Improving a nanobody against Asuc_0343, step by step

The target is the UPF0225 protein Asuc_0343 from Actinobacillus succinogenes.

Target sequence: MTALCPCQSGLDYADCCEPFHSFKTCPQTAEQLMRSRYCAYVLKNIDYVIQTTVPGQQAQLDKTLLQDWANDTSWTGLQIVRHQPAVSKIHSKVEFNAFFKVNDEKQTHNENSLFVKIDGRWYFVDSTVELPNQKHPCLCGSGKKFKHCCGAYL

Starting nanobody, numbered sequentially along the chain: EVQLVESGGGVVQPGGSLRLSCAASGFIFSSYYMYWYRQAAGIERELIASILVSGRTKYVDSVKGRFTISRDNSENTMYLQMNSLRAEDTGLYYCAAYRFRGFSLSVLAYWGQGTLVTVSS

The two are predicted to dock like this:
Amino acid sequence: MTALCPCQSGLDYADCCEPFHSFKTCPQTAEQLMRSRYCAYVLKNIDYVIQTTVPGQQAQLDKTLLQDWANDTSWTGLQIVRHQPAVSKIHSKVEFNAFFKVNDEKQTHNENSLFVKIDGRWYFVDSTVELPNQKHPCLCGSGKKFKHCCGAYL
Amino acid sequence: EVQLVESGGGVVQPGGSLRLSCAASGFIFSSYYMYWYRQAAGIERELIASILVSGRTKYVDSVKGRFTISRDNSENTMYLQMNSLRAEDTGLYYCAAYRFRGFSLSVLAYWGQGTLVTVSS
Repeated sequence: MTALCPCQSGLDYADCCEPFHSFKTCPQTAEQLMRSRYCAYVLKNIDYVIQTTVPGQQAQLDKTLLQDWANDTSWTGLQIVRHQPAVSKIHSKVEFNAFFKVNDEKQTHNENSLFVKIDGRWYFVDSTVELPNQKHPCLCGSGKKFKHCCGAYL
Repeated sequence: EVQLVESGGGVVQPGGSLRLSCAASGFIFSSYYMYWYRQAAGIERELIASILVSGRTKYVDSVKGRFTISRDNSENTMYLQMNSLRAEDTGLYYCAAYRFRGFSLSVLAYWGQGTLVTVSS
């Protein structure tokens, strides 16, 4: 008997997010990626969260601090508010509410996250770490200026 | 205005004790993860102790059993009790406050100016 997936799909984890977390397959949409990252946070799998962030930003992420936060947070649900699958050829946005508890108090985190496709795979764009200057090459490796690429959608 | 002000540093003999304080203002203290870092001359700043929003604490091996981190949310103050001090504990001690927001992996980070601890015979 296997546990139900934390993403609350009603499916077993083995049939839902586990193939993504084990890298047997990759998410085909930004929404699938976002759900799998939520699931990874619930399961305290920070390596998956880091590895699915834009590669050029991964060195800015502090795994120890992220692990502390993941271990200290009790996630209680996820609601997709809006999925914009193609704000550009390689960009998608997913707005969601993630529900959690801190000291038994219910909290809601709303985020409208940007995702970018790089070499056929979707990645999360983290706007809270250092970003390129507007005229510099984009963090996604497209060769475009940041302001005309990922920066246009943040 | 956000402020983190460390105090309690000084000169102490090996085997001695010090208690550092980090007084916070300008943010909701109870919702922040609080950390102590130290920096010895010529070395990168290192995380040595943390106290999470839940109250759970963590320490690096080199200070475990000798240092105790605590917080008083009613006084907006974090503490570091340092016992059995050694020469290698000499350095500038910083407090830091972090708040994580959902799936953004790094958020607000505030730093103090540091308080100097010197352990010398």

All structures and binding effects described here come from computation rather than experiment.

The first step applies Y33F+S104R+S106N to the starting nanobody, and predicted affinity increases. In CDR1, F33 gives up the tyrosine's hydrogen bond to target D72 but lies against target D68, W69 and D72. In CDR3, where serine met only target T128, R104 also reaches target E111 and hydrogen bonds to S127. N106 loses a backbone hydrogen bond to target T128, while binder G102 gains one to target W69. The arginine's reach may help, but the mutations cannot be judged separately. This design becomes the template, the best so far, on which the next step builds.

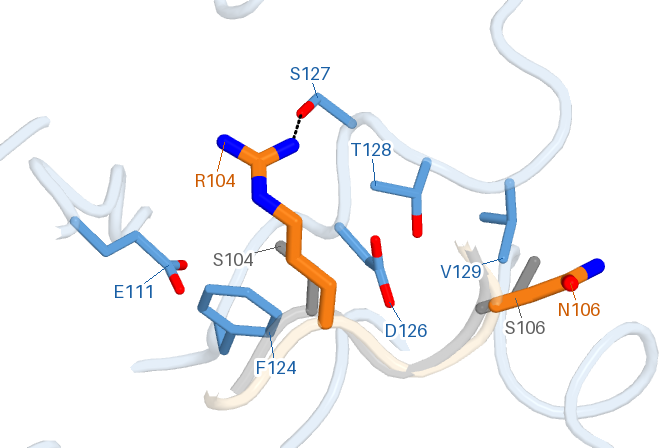
S104R+S106N near target E111, S127 and T128, with old side chains in gray, new ones in orange and target residues in blue. Throughout, dashed lines are the polar contacts of just the one model drawn; only those that persist from model to model count as bonds in the text.

With R56S+F103M, the nanobody is predicted to bind much more tightly. S56 in CDR2 gives up a salt bridge to target D72. Binder position 103 sits in an aromatic pocket formed by target Y38, Y41, W75 and F96, and methionine keeps these partners while trading target A98 for H109. A flexible, nonpolar chain may settle among the rings better than a rigid phenylalanine, although R56S could also contribute. Binder N106 now hydrogen bonds to the backbone of target T128. Both mutations join the template.

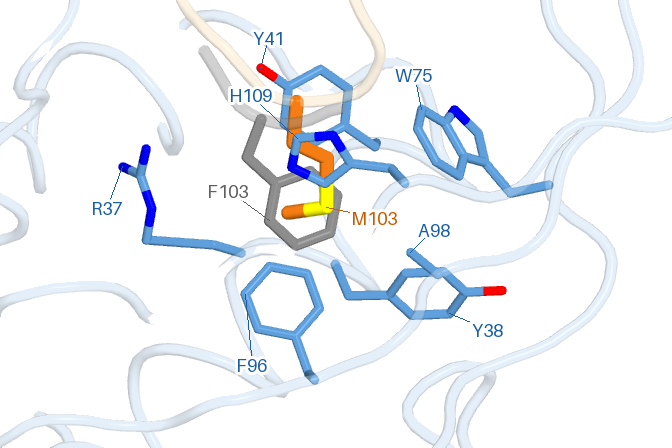
F103M among target Y38, Y41, W75, F96 and H109.

Next comes Y35K+S50R+Y98W, which is predicted to be severely damaging. In the template, both tyrosines rest on target L65, Y35 hydrogen bonds to target D68, and S50 only grazes that aspartate. The mutant cannot be placed reliably on the target, so its contacts are unknown. Long, charged side chains and a larger ring may fit poorly against this target helix, despite the acidic residue nearby. The template is unchanged.

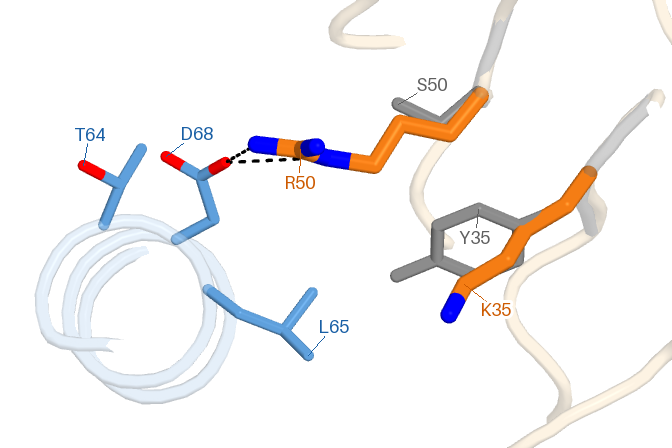
S50R+Y35K near target T64, L65 and D68, with the old binder laid onto the new pose.

The predicted effect of R101D+V107P, both in CDR3, is positive. Binder residue 101 only brushes the target before and after, and neither valine nor proline at 107 holds a lasting contact, so their own contacts do not explain the gain. Their neighbors do pick up packing: binder F100 on target L66, binder R104 on target H109, and binder N106 on target V129. Proline restricts the backbone, so one possibility is a loop better shaped for binding. Both mutations are carried forward.

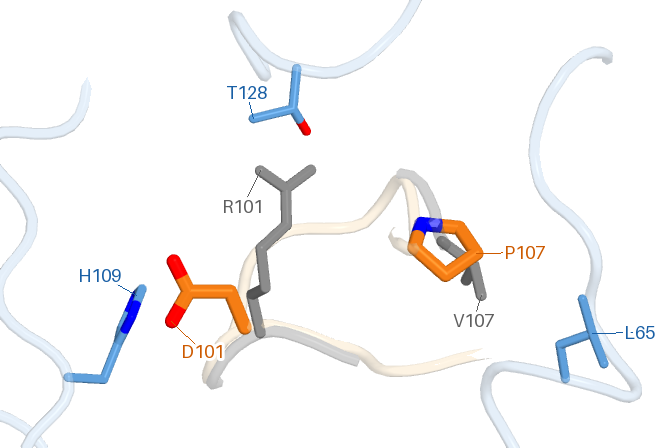
R101D+V107P with target L65, H109 and T128.

M103L+N106S is predicted to bind more weakly and is set aside. In the current template, M103 also reaches target R37. Leucine stays in the pocket but loses target R37 and Y38, whereas S106 preserves the asparagine's contacts with target T128 and V129. This suggests that the shorter, branched leucine fills the pocket less fully, though the pair does not prove it.

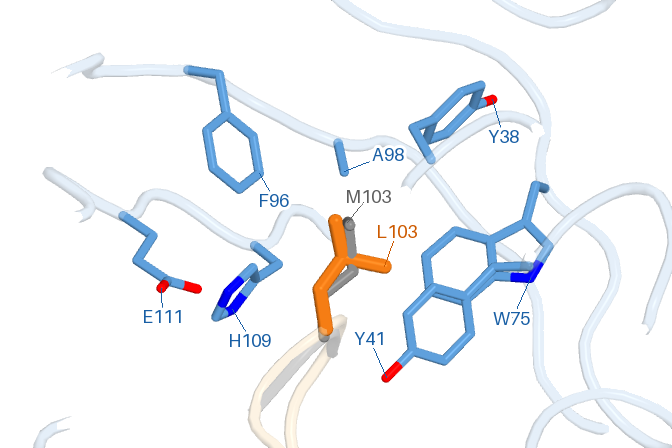
M103L among target Y38, Y41, W75 and F96.

For S54K+P107F, predicted affinity decreases sharply. In CDR2, S54 hydrogen bonds to target D72 through both its backbone and its hydroxyl. Lysine keeps the backbone bond, but its side chain lies along the aspartate and bonds to that residue's main chain. F107 finds new contacts with target L65 and L66, while binder F100 loses target L66 and binder V53 loses target V102 and N103. The larger side chains may displace well-seated neighbors, and neither is kept.

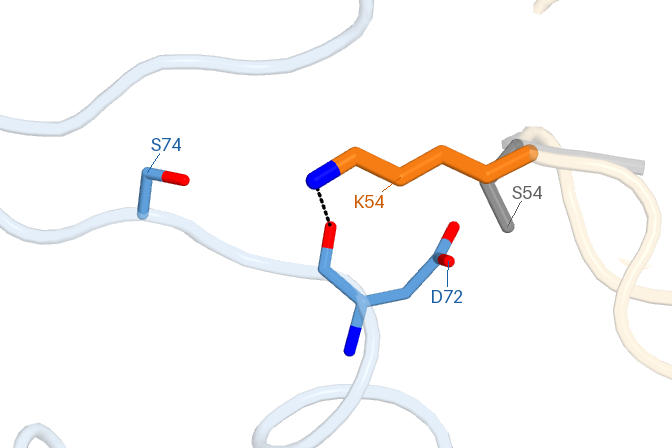
S54K beside target D72 and S74.

The step F33H+F100I has a strongly negative predicted effect, so the template stands. H33 touches the same target residues as phenylalanine, but with a smaller, more polar ring. I100 retains target L66 and W69 and loses L65. The target's helical face of leucines and tryptophan seems to suit broad, nonpolar rings, although either mutation could account for most of the loss.

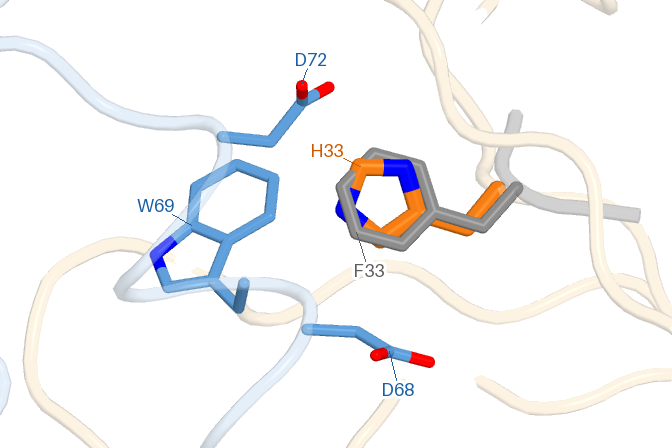
F33H against target D68, W69 and D72.

Y98L+L105R is predicted to be highly damaging and is dropped. L98 still meets target L65, as the tyrosine did. Binder L105 had nestled among target T53, L61, L66, F124 and D126, with a backbone hydrogen bond to D126. Arginine abandons all of this for a backbone bond to target T128, and binder N106 loses its own bond there. A charged group is probably a poor match for the largely hydrophobic patch that leucine occupied.

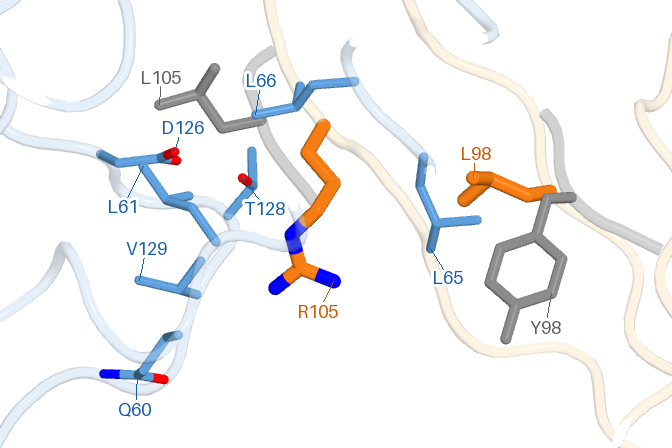
L105R+Y98L near target L61, L65, L66, D126 and T128.

When R104D+N106L is introduced, predicted affinity decreases. The template's R104 forms a salt bridge with target E111 and a hydrogen bond to S127. Aspartate loses both and places a negative charge beside that glutamate, making repulsion a likely contributor. L106 still lies against target T128 and V129, now hydrogen bonding through its backbone, while binder L105 loses its backbone bond to target D126. The template keeps R104 and N106.

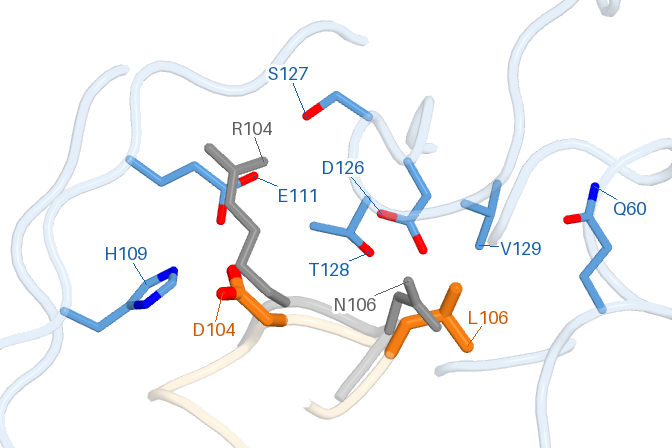
R104D+N106L near target E111, S127, T128 and V129.

A nanobody carrying D101H+L105R is predicted to bind far more weakly. H101 gains packing on the target's F100 and hydrogen bonds to target Q107 and the T108 backbone. R105 this time forms salt bridges with target E111 and D126, but loses target T53 and L61 and approaches the positively charged target R37. Both designs with R105 fare badly, which suggests that new polar contacts do not make up for the leucine's fit. Neither mutation is retained.

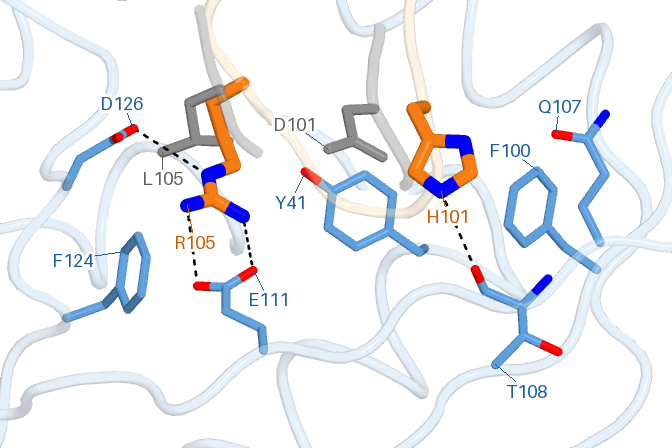
L105R+D101H near target F100, Q107, T108, E111 and D126.

F33H+V53R+M103F has a negative predicted effect and leaves the template as it is. H33 again keeps the same partners. R53 in CDR2 exchanges a backbone hydrogen bond to target D72 for a salt bridge, and gains target W69 and T73 while losing N103. F103 reaches target A98 but gives up R37, H109 and the backbone bond to Y41, and binder G102 loses its bond to target W69. The lost backbone bonds may outweigh the added charge pairing.

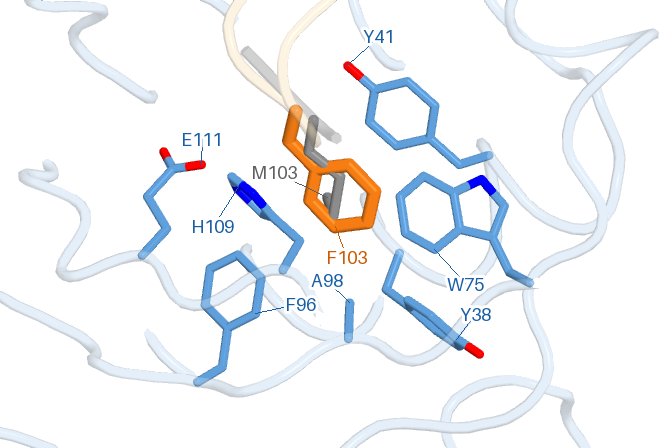
M103F among target Y38, Y41, W75, F96 and A98.

With M103F+P107I, predicted affinity decreases steeply, and the pair is discarded. Phenylalanine again gains target A98 and loses R37, and its backbone hydrogen bond moves from target Y41 to H109. I107 touches target L65, while binder V53 parts from target V102 and N103. As with F107, a new contact at this position accompanies a large loss, hinting that proline's effect on loop shape matters more.

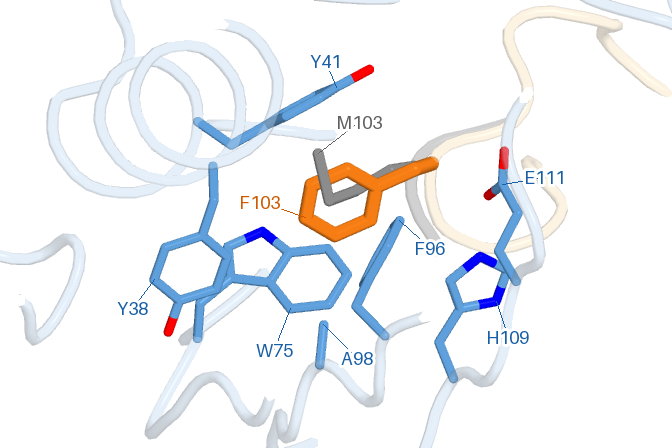
M103F with target Y41, W75, A98 and H109.

F100W+L105V is predicted to bind more weakly than the template and is not adopted. W100 covers the same target L65, L66 and W69 as phenylalanine, so its extra bulk brings no new partner. V105 keeps the backbone bond to target D126 but no longer reaches T53 or F124. Binder position 105 may therefore need length as well as hydrophobicity, though tryptophan could carry its own cost.

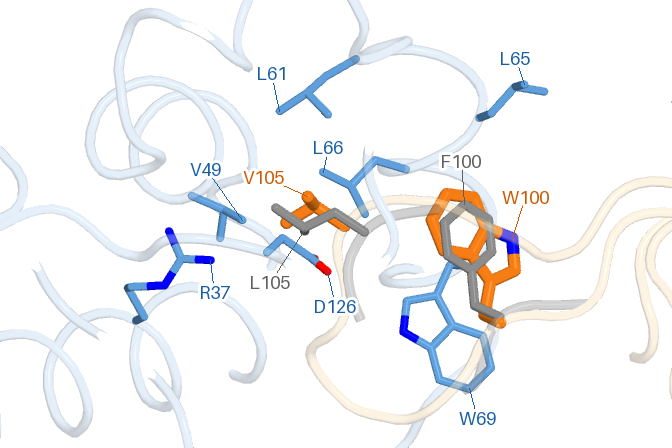
L105V+F100W near target L61, L65, L66, W69 and D126.

D101R+M103F restores two starting residues and is predicted to be damaging. R101 only skims target H109 and T128. F103 once more loses target R37 and shifts its backbone bond from target Y41 to H109, while binder R104 loses its packing on that histidine. The pattern is consistent with a pocket that prefers methionine, and the template stays.

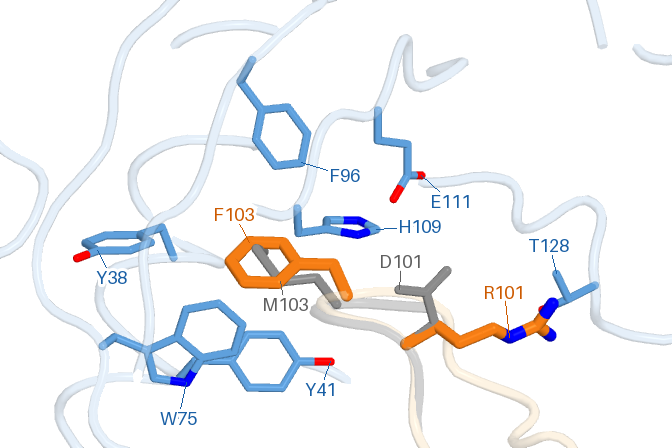
M103F+D101R near target Y41, W75, F96, H109 and T128.

The predicted effect of R104S+P107I is strongly negative. S104 touches target F124 but gives up the arginine's salt bridge to target E111, hydrogen bond to S127 and packing on H109 and T128. I107, like proline, makes no stable contact here. Binder F100, M103 and L105 each lose some packing, so removing the charge pair and the proline together may unsettle much of CDR3. The template keeps both original residues.

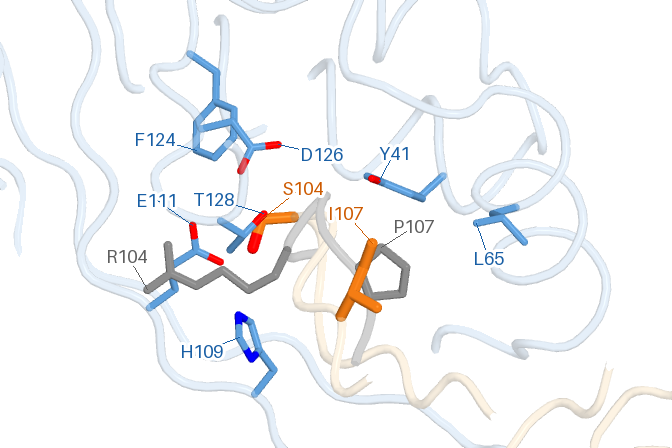
R104S+P107I near target H109, E111, F124 and T128.

For R99Y+N106L, predicted affinity decreases, and the mutations are left behind. Binder residue 99 hardly meets target Q107 as either arginine or tyrosine. L106 keeps target T128 and V129, with a backbone hydrogen bond replacing that of the asparagine side chain, and binder F100 loses target L66. These modest changes do not clearly explain the result.

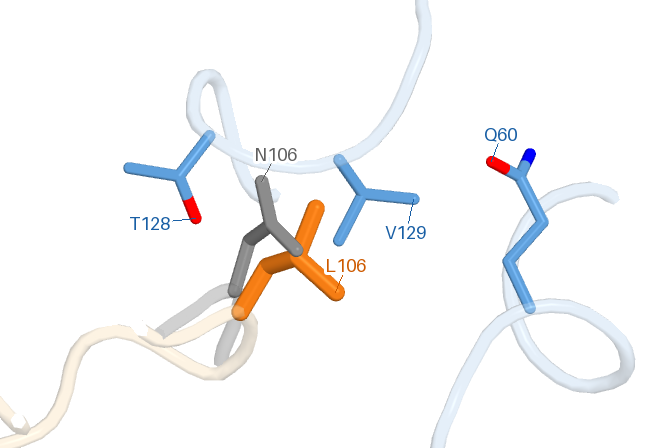
N106L beside target Q60, T128 and V129.

D101R+N106L is predicted to be tolerated, with affinity about unchanged, so the template is not replaced. R101 remains at the fringe of the interface, and L106 rests on target V129 without the hydrogen bond to T128. That bond therefore appears dispensable. Unless the two effects cancel, the result also points toward R104D, M103F and R99Y as the costlier partners in earlier pairs, and toward V107P as the more useful half of R101D+V107P.

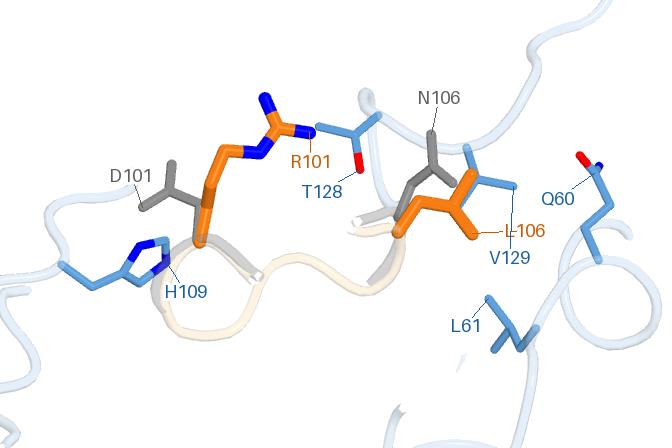
N106L+D101R near target H109, T128 and V129.

The best design overall is Y33F+R56S+R101D+F103M+S104R+S106N+V107P. Its interface is modelled with confidence, and it is predicted to bind much more tightly than the starting nanobody.

Final sequence: EVQLVESGGGVVQPGGSLRLSCAASGFIFSSYFMYWYRQAAGIERELIASILVSGSTKYVDSVKGRFTISRDNSENTMYLQMNSLRAEDTGLYYCAAYRFDGMRLNPLAYWGQGTLVTVSS

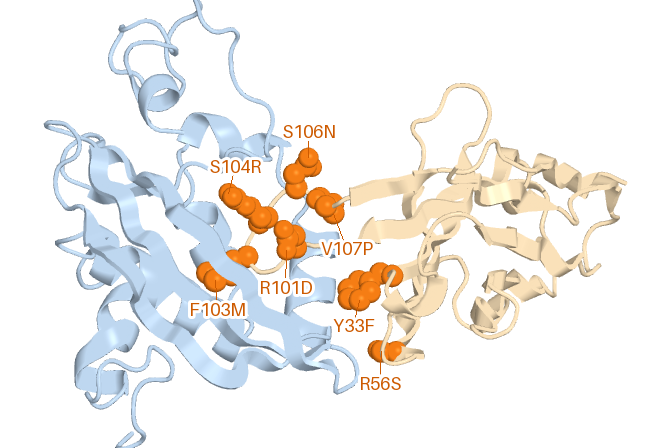
The final complex, with the target in pale blue, the binder in pale orange and side chains that differ from the start as orange spheres.

The predictions favor a binder that anchors itself through CDR3, although each preference is inferred from mutations made in combination. Binder position 103 suits a long, flexible, nonpolar methionine in the pocket of target Y38, Y41, W75 and F96. Position 104 suits an arginine that can pair with target E111, and position 105 a leucine spanning target T53, L61, L66 and F124. Proline at 107 appears to support the loop, while positions 101 and 106 look more permissive. Along the target helix from L65 to D72, the favored design keeps aromatic rings at binder positions 33, 35, 98 and 100, with V53 and S54 hydrogen bonding to target D72.

The same predictions argue against phenylalanine or leucine at binder position 103, a small or acidic residue at 104, arginine or valine at 105, and bulky replacements for P107. They also disfavor designs with histidine at 33 or with long, positive side chains at 35, 50, 53 or 54, even though target D68 and D72 lie close by. On this target, preserving snug nonpolar packing and backbone hydrogen bonds is expected to serve better than adding contacts at their expense.